# Reading an antibody interface on a Burkholderia phage protein

Let's begin with the two sequences. The target is a bacteriophage protein from unclassified Burkholderia, possibly one domain of it.

Target: MWIDGIFSHYKFIDRIDSIRHRYGELSITHILEKIMSRIIWGSVNANGSINSGSKDFRVERTDTGKYVITFNTQFSVTPAVVATQNNFGDSGQSNMDGVSAPFVNAGYCQINTGDNSNKFQDRSFGFIAIGS

The binder is an antibody Fv, one heavy-chain and one light-chain variable domain, each numbered straight along its own sequence.

Starting design: VH: EVQLVESGGGLVQPGGSLRLSCAASGFTISDYPIHWVRQAPGKGLEWVAVVWIVDDKANYADSVKGRFTISADTSKNTAYLQMNSLRAEDTAVYYCSRLDWRIPFKFDYWGQGTLVTVSS VL: DIQMTQSPSSLSASVGDRVTITCRASQDIGRYLAWYQQKPGKAPKLLIYSADRLESGVPSRFSGSRSGTDFTLTISSLQPEDFATYYCQQLDPATGIATFGQGTKVEIK

Folding the sequences together gives this model.
């Protein structure tokens, strides 16, 4: 029995009971696997080191403002990837400081970080990769 | 043990077609980008193509773009290189290799190669 | 478009010699450089990855180093089984394009 998911979300458990009634005696674990996305996430420092995250990825800073993120195990589809800069200690950080993902595939992606003048800059960032 | 085995090479006239196969064993082929690299007689290595099988995306060297198509059949654990409009300069040993993308990008396993000869 | 300039194109050396082969990238490529050994009639074999990391099962006489865009493969004490052609290789993760140096043929005298 998967205890960690159950105790956190009573409303979610109630919805699963409704699904069991409709489809017979499917196991709760099987149903949870069908409706939950896989998430890889991290907080990455400007030098490419990992501050925190899901612990199933690696990061290498390959050039100024360019970070290759490799997933320990592929997604089964191309994941959606989002990221934002978190230039720690700079409360005046420009809203135009940019983040982009110039390539994403099931096994890895790149995050670019830059300043408000279209120049690559080493910046800390958070990212989420979600898929199946 | 991880293995890649190329097949389908042979003699073909200019303008002809061939399909090369890269059969994988010891790993699931869709878990890795699969590349083709060729070597003309007495020459160095030249990258040809890559497929990201899960993403259904591919890329090609300019010298073969529009003529070659890389694909895979996951049920057969095999990648393919369809070569059309072949030219004399396509004569080479063709290798397939997998890219280990995790801790760093490297071609850790190669097949033994299959010879393609394009001549009149 | 990254060019890999490998030198020398060939060299002759005796068993026990220290051999050095270099590759220069036309622009900064980080550490995504590998070295391969290829013997006649055989597929390339990976020796060094990430510029300076030894692949499992490769003898410790092989080493790699990086200084900026200059990469070096060193064989500290050449053995009879080491005469082969050596290639450096860069990969661009964004495009999947690999670029190989022209090769260095190491011949035993």
């Amino acid at each position: 029995m998967w205890i960690d998911g159950i105790f956190s979300h009573y409303k979610f458990i109630d919805r699963i009971d409704s699904i069991r009634h409709r489809y017979g005696e499917l196991s709760i674990t099987h149903i949870l696997e069908k409706i939950m996305s896989r998430i890889i996430w991290g907080s990455v420092n400007a030098n490419g080191s990992i501050n925190s995250g899901s612990k199933d990825f690696r990061v290498e800073r390959t050039d100024t403002g360019k970070y290759v993120i490799t997933f320990n195990t592929q997604f089964s589809v191309t994941p959606a990837v989002v990221a934002t800069q978190n230039n720690f200690g700079d409360s005046g950080q420009s809203n135009m400081d940019g983040v982009s993902a110039p390539f994403v595939n099931a096994g890895y992606c790149q995050i670019n970080t830059g300043d408000n003048s279209n120049k690559f800059q080493d910046r800390s960032f958070g990212f989420i990769a979600i898929g199946s | 043990e991880v293995q890649l085995v190329e097949s389908g090479g042979g003699l073909v006239q200019p303008g002809g077609s061939l399909r090369l196969s890269c059969a994988a064993s010891g790993f699931t082929i869709s878990d890795y980008p699969i590349h083709w690299v060729r070597q003309a007689p007495g020459k160095g290595l030249e990258w040809v193509a890559v497929v990201w099988i899960v993403d259904d995306k591919a890329n090609y060297a300019d010298s073969v773009k529009g003529r070659f198509t890389i694909s895979a059949d996951t049920s057969k654990n095999t990648a393919y290189l369809q070569m059309n409009s072949l030219r004399a300069e396509d004569t080479a040993v063709y290798y397939c290799s997998r890219l280990d993308w995790r801790i760093p990008f490297k071609f850790d396993y190669w097949g033994q190669g299959t010879l393609v000869t394009v001549s009149s | 478009d990254i060019q890999m300039t490998q030198s020398p194109s060939s060299l002759s050396a005796s068993v026990g010699d220290r051999v050095t082969i270099t590759c220069r990238a036309s622009q900064d490529i980080g550490r995504y450089l590998a070295w391969y050994q290829q013997k006649p009639g055989k597929a390339p074999k990976l020796l060094i990855y990430s510029a300076d990391r030894l692949e499992s099962g490769v003898p410790s006489r092989f080493s790699g180093s990086r200084s900026g865009t200059d990469f070096t493969l060193t064989i500290s004490s050449l053995q009879p089984e080491d005469f082969a052609t050596y290639y450096c290789q860069q990969l661009d993760p964004a495009t999947g394009i690999a670029t190989f140096g022209q090769g260095t043929k190491v011949e035993i005298k």

## The site on the target

The site is a patch of strand with loops beside it. The strands offer charge (Arg58, Glu60, Arg61, Asp63), small polar threonines (Thr62, Thr70) and two greasier spots, Val68 and Tyr108. The loops add Gln74, Ser76, Phe103, Asn105 and Ala106. In the starting design, heavy-chain CDR-H2 sits over Asn105 and Ala106, heavy-chain CDR-H3 crosses Thr70 and Tyr108, and the light chain covers Glu60 and Phe103.

Everything here, structures and rankings alike, is computed, and only experiments could confirm it. Each candidate carries several edits to the running best, so try guessing each result before you hear it.

## Heavy-chain position 101 and its surroundings

The first candidate has three edits. Heavy-chain Asp55Leu replaces an acid that hydrogen-bonds to Thr78 and to the backbone of Ala106. Heavy-chain Trp101Tyr replaces a broad ring lying across Thr70, Phe71, Thr73, Gln74, Gly107 and Tyr108. Light-chain Ala94Trp enlarges a small residue resting on Phe103.

It ranks about the same, so the starting design remains the running best. Leu55 keeps Ala106 and adds Val77, but its hydrogen bonds are gone. Tyr101 touches less, though it gains a hydrogen bond to the backbone of Gln74, while Trp94 spreads onto Tyr108, Cys109 and Gln110. Perhaps the added greasy contact offsets the lost polar ones.

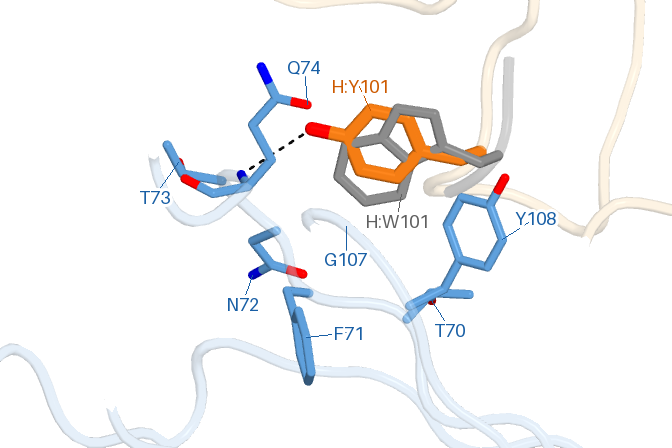
Heavy-chain Trp101Tyr, old side chain gray, new one orange, with target residues including Thr70, Gln74 and Tyr108 in blue. Here and below, any dashes link polar atoms that lie close in one sampled model; the text follows the consensus of the predictions, so the two can differ.

The next candidate returns to the starting design and makes four edits. Heavy-chain Trp52Phe alters a residue that packs on Asn105 and hydrogen-bonds to Tyr108. Heavy-chain Trp101Met alters that same broad ring. Light-chain Asp28Arg changes an acid sitting near the target's own acid, Asp63. Light-chain Ala94Glu changes the small residue on Phe103.

This one ranks better and becomes the running best. Arg28 now forms a salt bridge with Asp63, light-chain Arg53 pairs with Glu60, and Met101 keeps only Gly107 and Tyr108. Swapping a like-charge clash for an attraction is the likeliest help, though the four edits can't be separated.

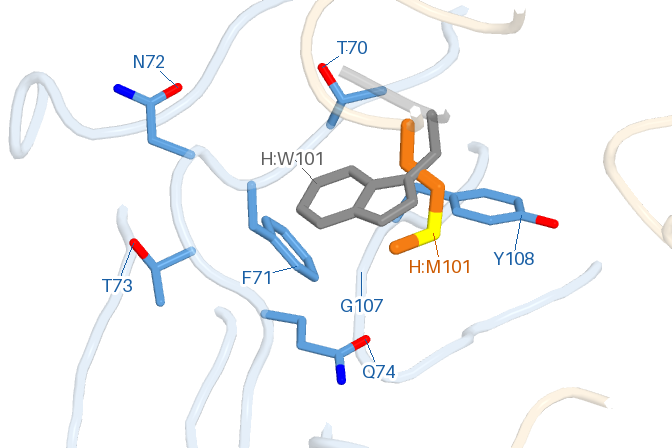
Heavy-chain Trp101Met, with target residues including Thr70, Gln74, Gly107 and Tyr108.

## The light-chain loops

Now four light-chain edits. Arg28His touches the new salt bridge to Asp63. Gly30Tyr puts a large ring where glycine only grazes Thr62. Tyr32Leu removes a ring packed on Thr62 and Val68. Pro93Ile replaces a proline that packs on Phe103 and whose backbone hydrogen-bonds to Tyr108.

The candidate ranks far worse, and the running best stands. The model no longer places the binder reliably, so there are no new contacts to read. One possible reason is bulk: a tyrosine at position 30 may simply be too large for a spot where glycine already comes close.

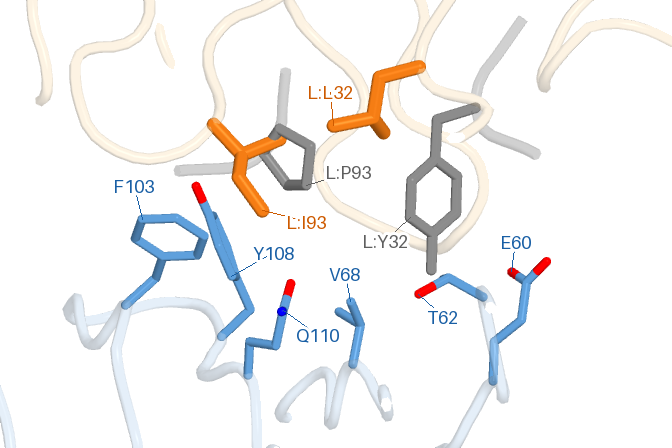
Light-chain Pro93Ile and Tyr32Leu, with target residues including Glu60, Thr62, Val68, Phe103 and Tyr108.

## The tip of heavy-chain CDR-H3

Four heavy-chain edits come next. Pro33His is at a position with no steady target contact. Arg102Thr shortens a side chain packed on Asn72. Ile103Tyr changes a residue that only brushes Arg58, and Pro104Leu one that packs on Thr70.

It ranks better, and all four edits carry forward. His33 now packs on Tyr108, Tyr103 both packs on and hydrogen-bonds to Arg58, and Leu104 rests on Glu60. Thr102 makes only light contact. Some earlier contacts go, including Phe52 on Tyr108. Tyrosine suits Arg58 plausibly, since it offers both a ring and a polar group, but the gain belongs to the set.

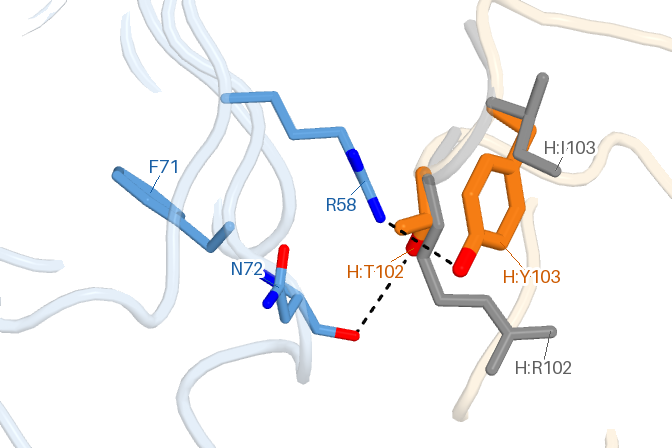
Heavy-chain Arg102Thr and Ile103Tyr, with target residues Arg58, Phe71 and Asn72.

The following candidate has heavy-chain Thr102Ile, at that lightly touching threonine, and heavy-chain Leu104Phe, at the leucine on Glu60. In the light chain, Arg28Ala removes the partner of Asp63, and Arg31Tyr replaces an arginine that barely reaches Glu60.

The result is far worse, with no dependable placement of the binder, so the running best is kept. Alanine has no charge to offer Asp63, which may contribute; the other three edits could matter as much.

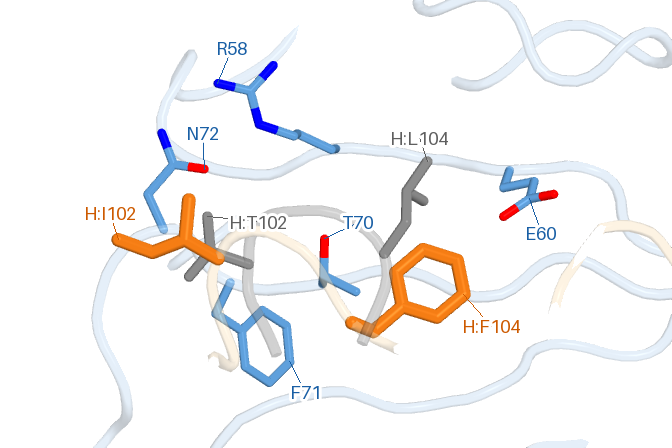
Heavy-chain Thr102Ile and Leu104Phe, laid onto the earlier design's pose, with target residues Arg58, Glu60, Thr70, Phe71 and Asn72.

Another four edits put back residues from the starting design: heavy-chain His33Pro, Phe52Trp and Thr102Arg, and light-chain Arg28Asp. In the running best, His33 packs on Tyr108, Phe52 on Asn105, Thr102 makes light contact, and Arg28 holds Asp63.

This candidate also ranks far worse and loses its reliable pose, leaving the running best in place. Two charges turn unfavorable at once: Asp28 would again face Asp63, and Arg102 would sit near Arg58. Repulsion is a fair guess, not a proven cause.

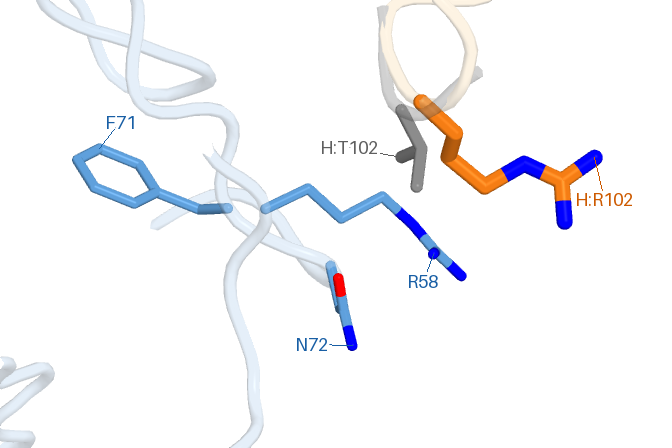
Heavy-chain Thr102Arg, laid onto the earlier design's pose, with target residues Arg58, Phe71 and Asn72.

## Heavy-chain CDR-H2 over the Asn105 loop

Here are three heavy-chain edits. His33Leu replaces the ring on Tyr108. Asp55Tyr replaces the acid that hydrogen-bonds to Thr78 and the backbone of Ala106 while packing on Asn105 and Ala106. Phe105Asn replaces a ring packed on Val68, Thr70 and Tyr108.

Far worse again, and the predicted pose can't be trusted; nothing is carried forward. A large ring at position 55 may not fit where a compact acid sat, but this trio doesn't isolate it.

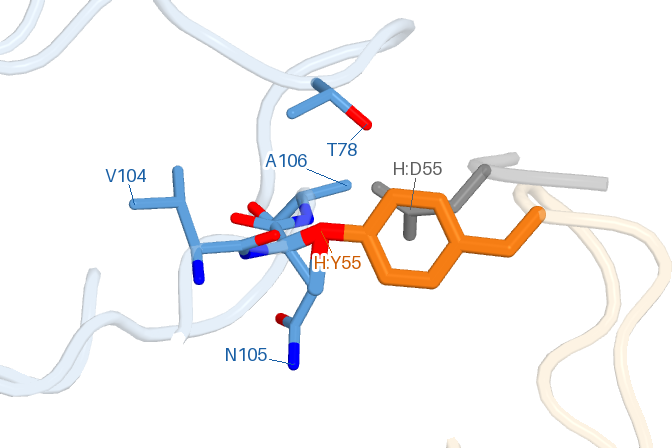
Heavy-chain Asp55Tyr, with target residues Thr78, Val104, Asn105 and Ala106.

The next set is heavy-chain Phe52Leu, at the ring on Asn105; heavy-chain Met101Asn, at the side chain on Gln74 and Tyr108; light-chain Arg28His, at the salt bridge to Asp63; and light-chain Glu94Met, at the residue on Phe103.

It ranks far worse, and the running best holds. Yet this time there is a pose to read. Leu52 still packs on Asn105, Asn101 on Tyr108 and Met94 on Phe103. His28 packs on Asp63 and hydrogen-bonds to the backbone of Thr62, and light-chain Tyr32 even gains contact with Glu60. The contacts don't account for so large a drop. Weaker charge pairing at position 28 may be part of it.

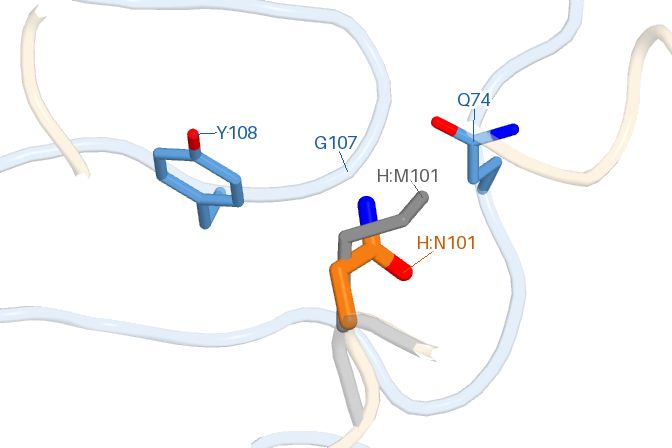
Heavy-chain Met101Asn, with target residues Gln74, Gly107 and Tyr108.

Consider now heavy-chain Asp55Gln, at the same hydrogen-bonding acid; heavy-chain Tyr103Asn, at the ring on Arg58; heavy-chain Leu104Ile, at the leucine on Glu60; and light-chain Gly30Gln, where glycine grazes Thr62.

The candidate ranks worse, though not drastically, and isn't adopted. Gln55 keeps only Asn105, and Asn103 has no steady contact. Ile104 stays on Glu60, while Gln30 gains hydrogen bonds to Thr62 and Gln110. Those gains apparently don't cover the losses at 55 and 103, where asparagine has no ring to lay on Arg58.

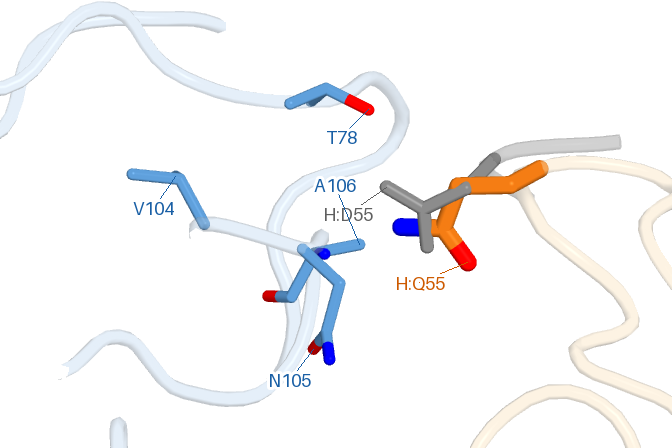
Heavy-chain Asp55Gln, with target residues Thr78, Val104, Asn105 and Ala106.

## Where the two chains meet the strands

Three edits follow. Heavy-chain Phe105His alters the ring on Val68, Thr70 and Tyr108. Heavy-chain Phe107Leu is at a position without steady target contact. Light-chain Tyr32Thr shrinks a ring packed on Thr62.

This ranks better and becomes the running best. His105 and Leu107 make no steady contact, while Thr32 stays on Thr62. The gains appear next door: the backbone of Met101 hydrogen-bonds to Thr70, Thr102 hydrogen-bonds to Arg58, and Tyr103 packs on Glu60. Smaller side chains may give the loop room to settle, though which edit matters is unknown.

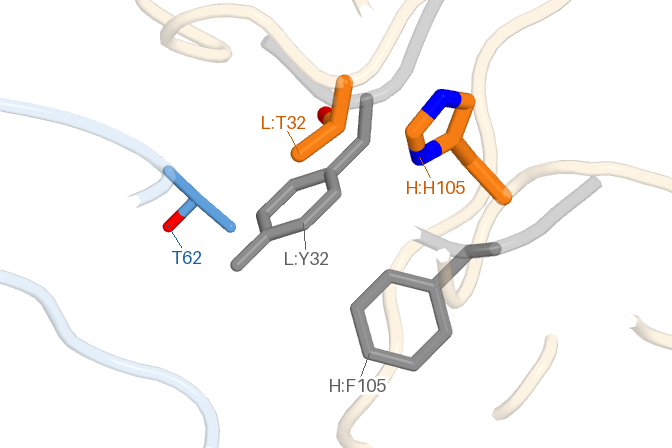
Light-chain Tyr32Thr and heavy-chain Phe105His, the old binder laid onto the new pose, with target residue Thr62.

From there, heavy-chain Asp31Glu changes a residue whose backbone hydrogen-bonds to Gln74. Heavy-chain Leu104Ile changes a leucine that now packs on Val68 and Tyr108. Light-chain Arg31Lys changes an arginine close to the target's Arg61, with a backbone-to-backbone hydrogen bond to Thr62. Light-chain Pro93Arg changes the proline on Phe103 and Tyr108.

It ranks about the same, so the running best is unchanged. Arg93 keeps the proline's contacts and adds a salt bridge to Glu60, as opposite charges would suggest. Against that, Lys31 loses steady contact, and the hydrogen bonds from Met101 to Thr70 and Thr102 to Arg58 vanish.

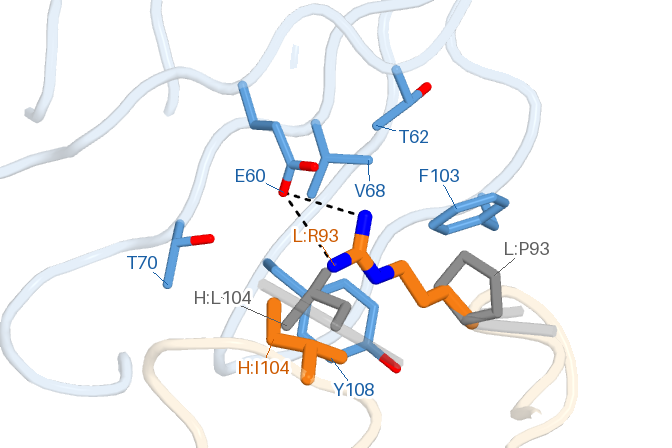
Light-chain Pro93Arg and heavy-chain Leu104Ile, with target residues including Glu60, Val68, Thr70, Phe103 and Tyr108.

The next candidate pairs heavy-chain Thr102Lys, at the threonine hydrogen-bonded to Arg58, with light-chain Arg31Ser, at the arginine by Arg61, and light-chain Glu94Ala, at the residue on Phe103.

It ranks worse and is set aside. Lys102 still packs on Arg58 but without the hydrogen bond, Ser31 has no steady contact, and Ala94 stays on Phe103. Tyr103 also lets go of Glu60, and Leu104 of Val68. Placing lysine against arginine sets like charges together, a plausible cost.

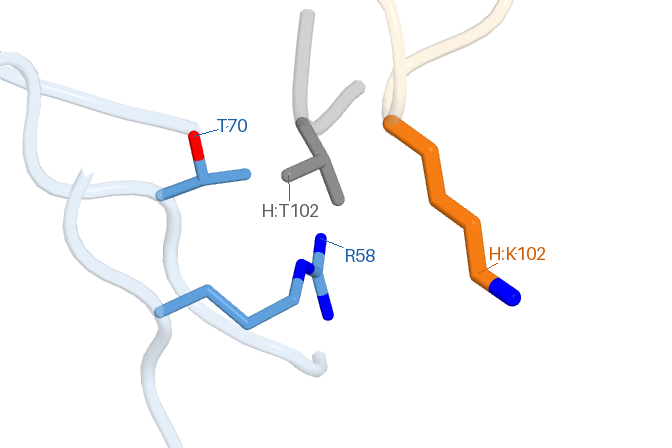
Heavy-chain Thr102Lys, with target residues Arg58 and Thr70.

## Heavy-chain CDR-H2 and light-chain Arg53

Next come heavy-chain Asp55Phe, at the acid bonded to the backbone of Ala106; light-chain Arg53Gly, at the salt bridge to Glu60; and light-chain Pro93Thr, at the proline on Phe103 and Tyr108.

The ranking is far worse, the pose is unreliable, and the running best remains. Glycine can't replace arginine's charge opposite Glu60, which may well hurt, but the other two edits are confounded with it.

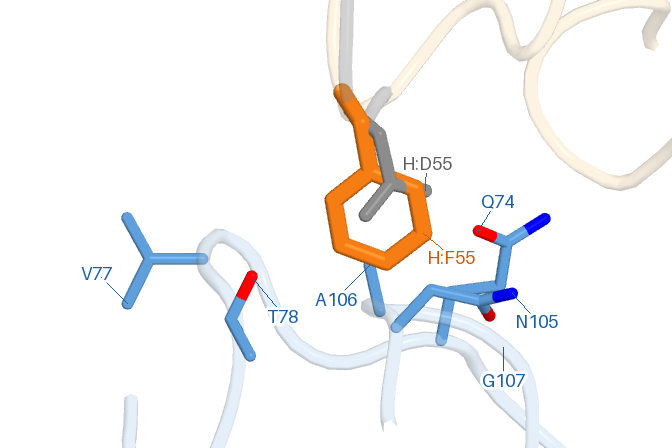
Heavy-chain Asp55Phe, laid onto the earlier design's pose, with target residues including Val77, Thr78, Asn105 and Ala106.

Then heavy-chain Phe52Asn, at the ring on Asn105; heavy-chain Leu104Asn, at the leucine on Val68 and Tyr108; and light-chain Arg53His, at that same salt bridge.

Again the candidate ranks far worse, with no pose to rely on, and its edits are dropped. Polar asparagine is a poor match for the greasy surface of Val68 and Tyr108, a reasonable but unisolated explanation.

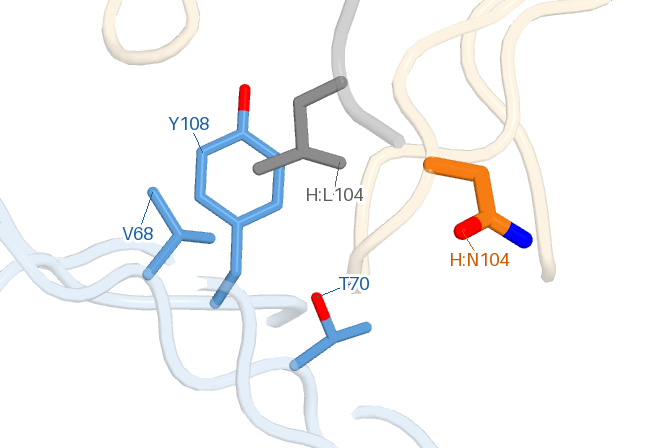
Heavy-chain Leu104Asn, laid onto the earlier design's pose, with target residues Val68, Thr70 and Tyr108.

That completes the series. The overall best is the candidate that brought in heavy-chain Phe105His and Phe107Leu with light-chain Tyr32Thr, and it ranks far better than the starting design.

Final design: VH: EVQLVESGGGLVQPGGSLRLSCAASGFTISDYHIHWVRQAPGKGLEWVAVVFIVDDKANYADSVKGRFTISADTSKNTAYLQMNSLRAEDTAVYYCSRLDMTYLHKLDYWGQGTLVTVSS VL: DIQMTQSPSSLSASVGDRVTITCRASQRIGRTLAWYQQKPGKAPKLLIYSADRLESGVPSRFSGSRSGTDFTLTISSLQPEDFATYYCQQLDPETGIATFGQGTKVEIK

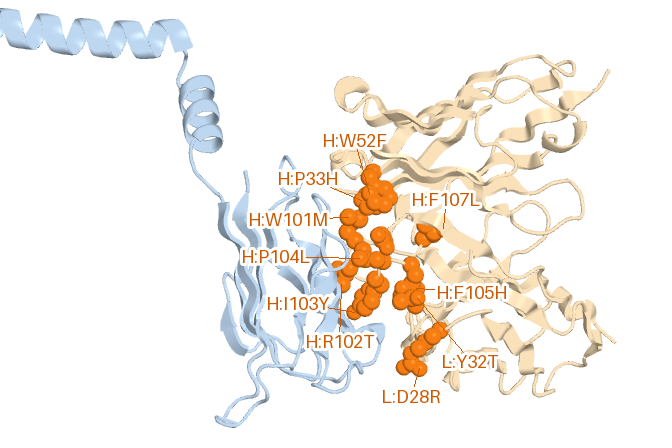
The whole final complex, target pale blue and binder pale orange, with the side chains that differ from the start as orange spheres.

## What this target wants from a binder

The predictions favor matching charge along the strands. Light-chain position 28 looks best as arginine, facing Asp63; aspartate, alanine and histidine all appear in lower-ranked designs. Light-chain Arg53 opposite Glu60 is also worth keeping, since both candidates that lose it fall far behind.

In heavy-chain CDR-H3, position 104 favors a medium-sized greasy residue over Val68 and Tyr108. Leucine serves well, isoleucine may be tolerated, and phenylalanine and asparagine both accompany large drops. Position 101 seems to accept methionine on Tyr108, with asparagine a risk. At 102, small, polar threonine suits Arg58 better than a positive charge appears to, and at 103 tyrosine is the safer choice. Position 105 needn't touch the target at all: histidine there sits in the best design.

In heavy-chain CDR-H2, phenylalanine at 52 covers Asn105. Aspartate at 55 is a sound default by Ala106; leucine once held level, but tyrosine and phenylalanine came with steep losses. On the light chain, a small residue at 32 is enough against Thr62, and proline at 93 rests well on Phe103 and Tyr108, with arginine a possible alternative.

Above all, avoid like charges beside Asp63 or Arg58, and avoid large rings in tight spots. Because nearly every edit arrives in company, treat these as predicted preferences to test one at a time.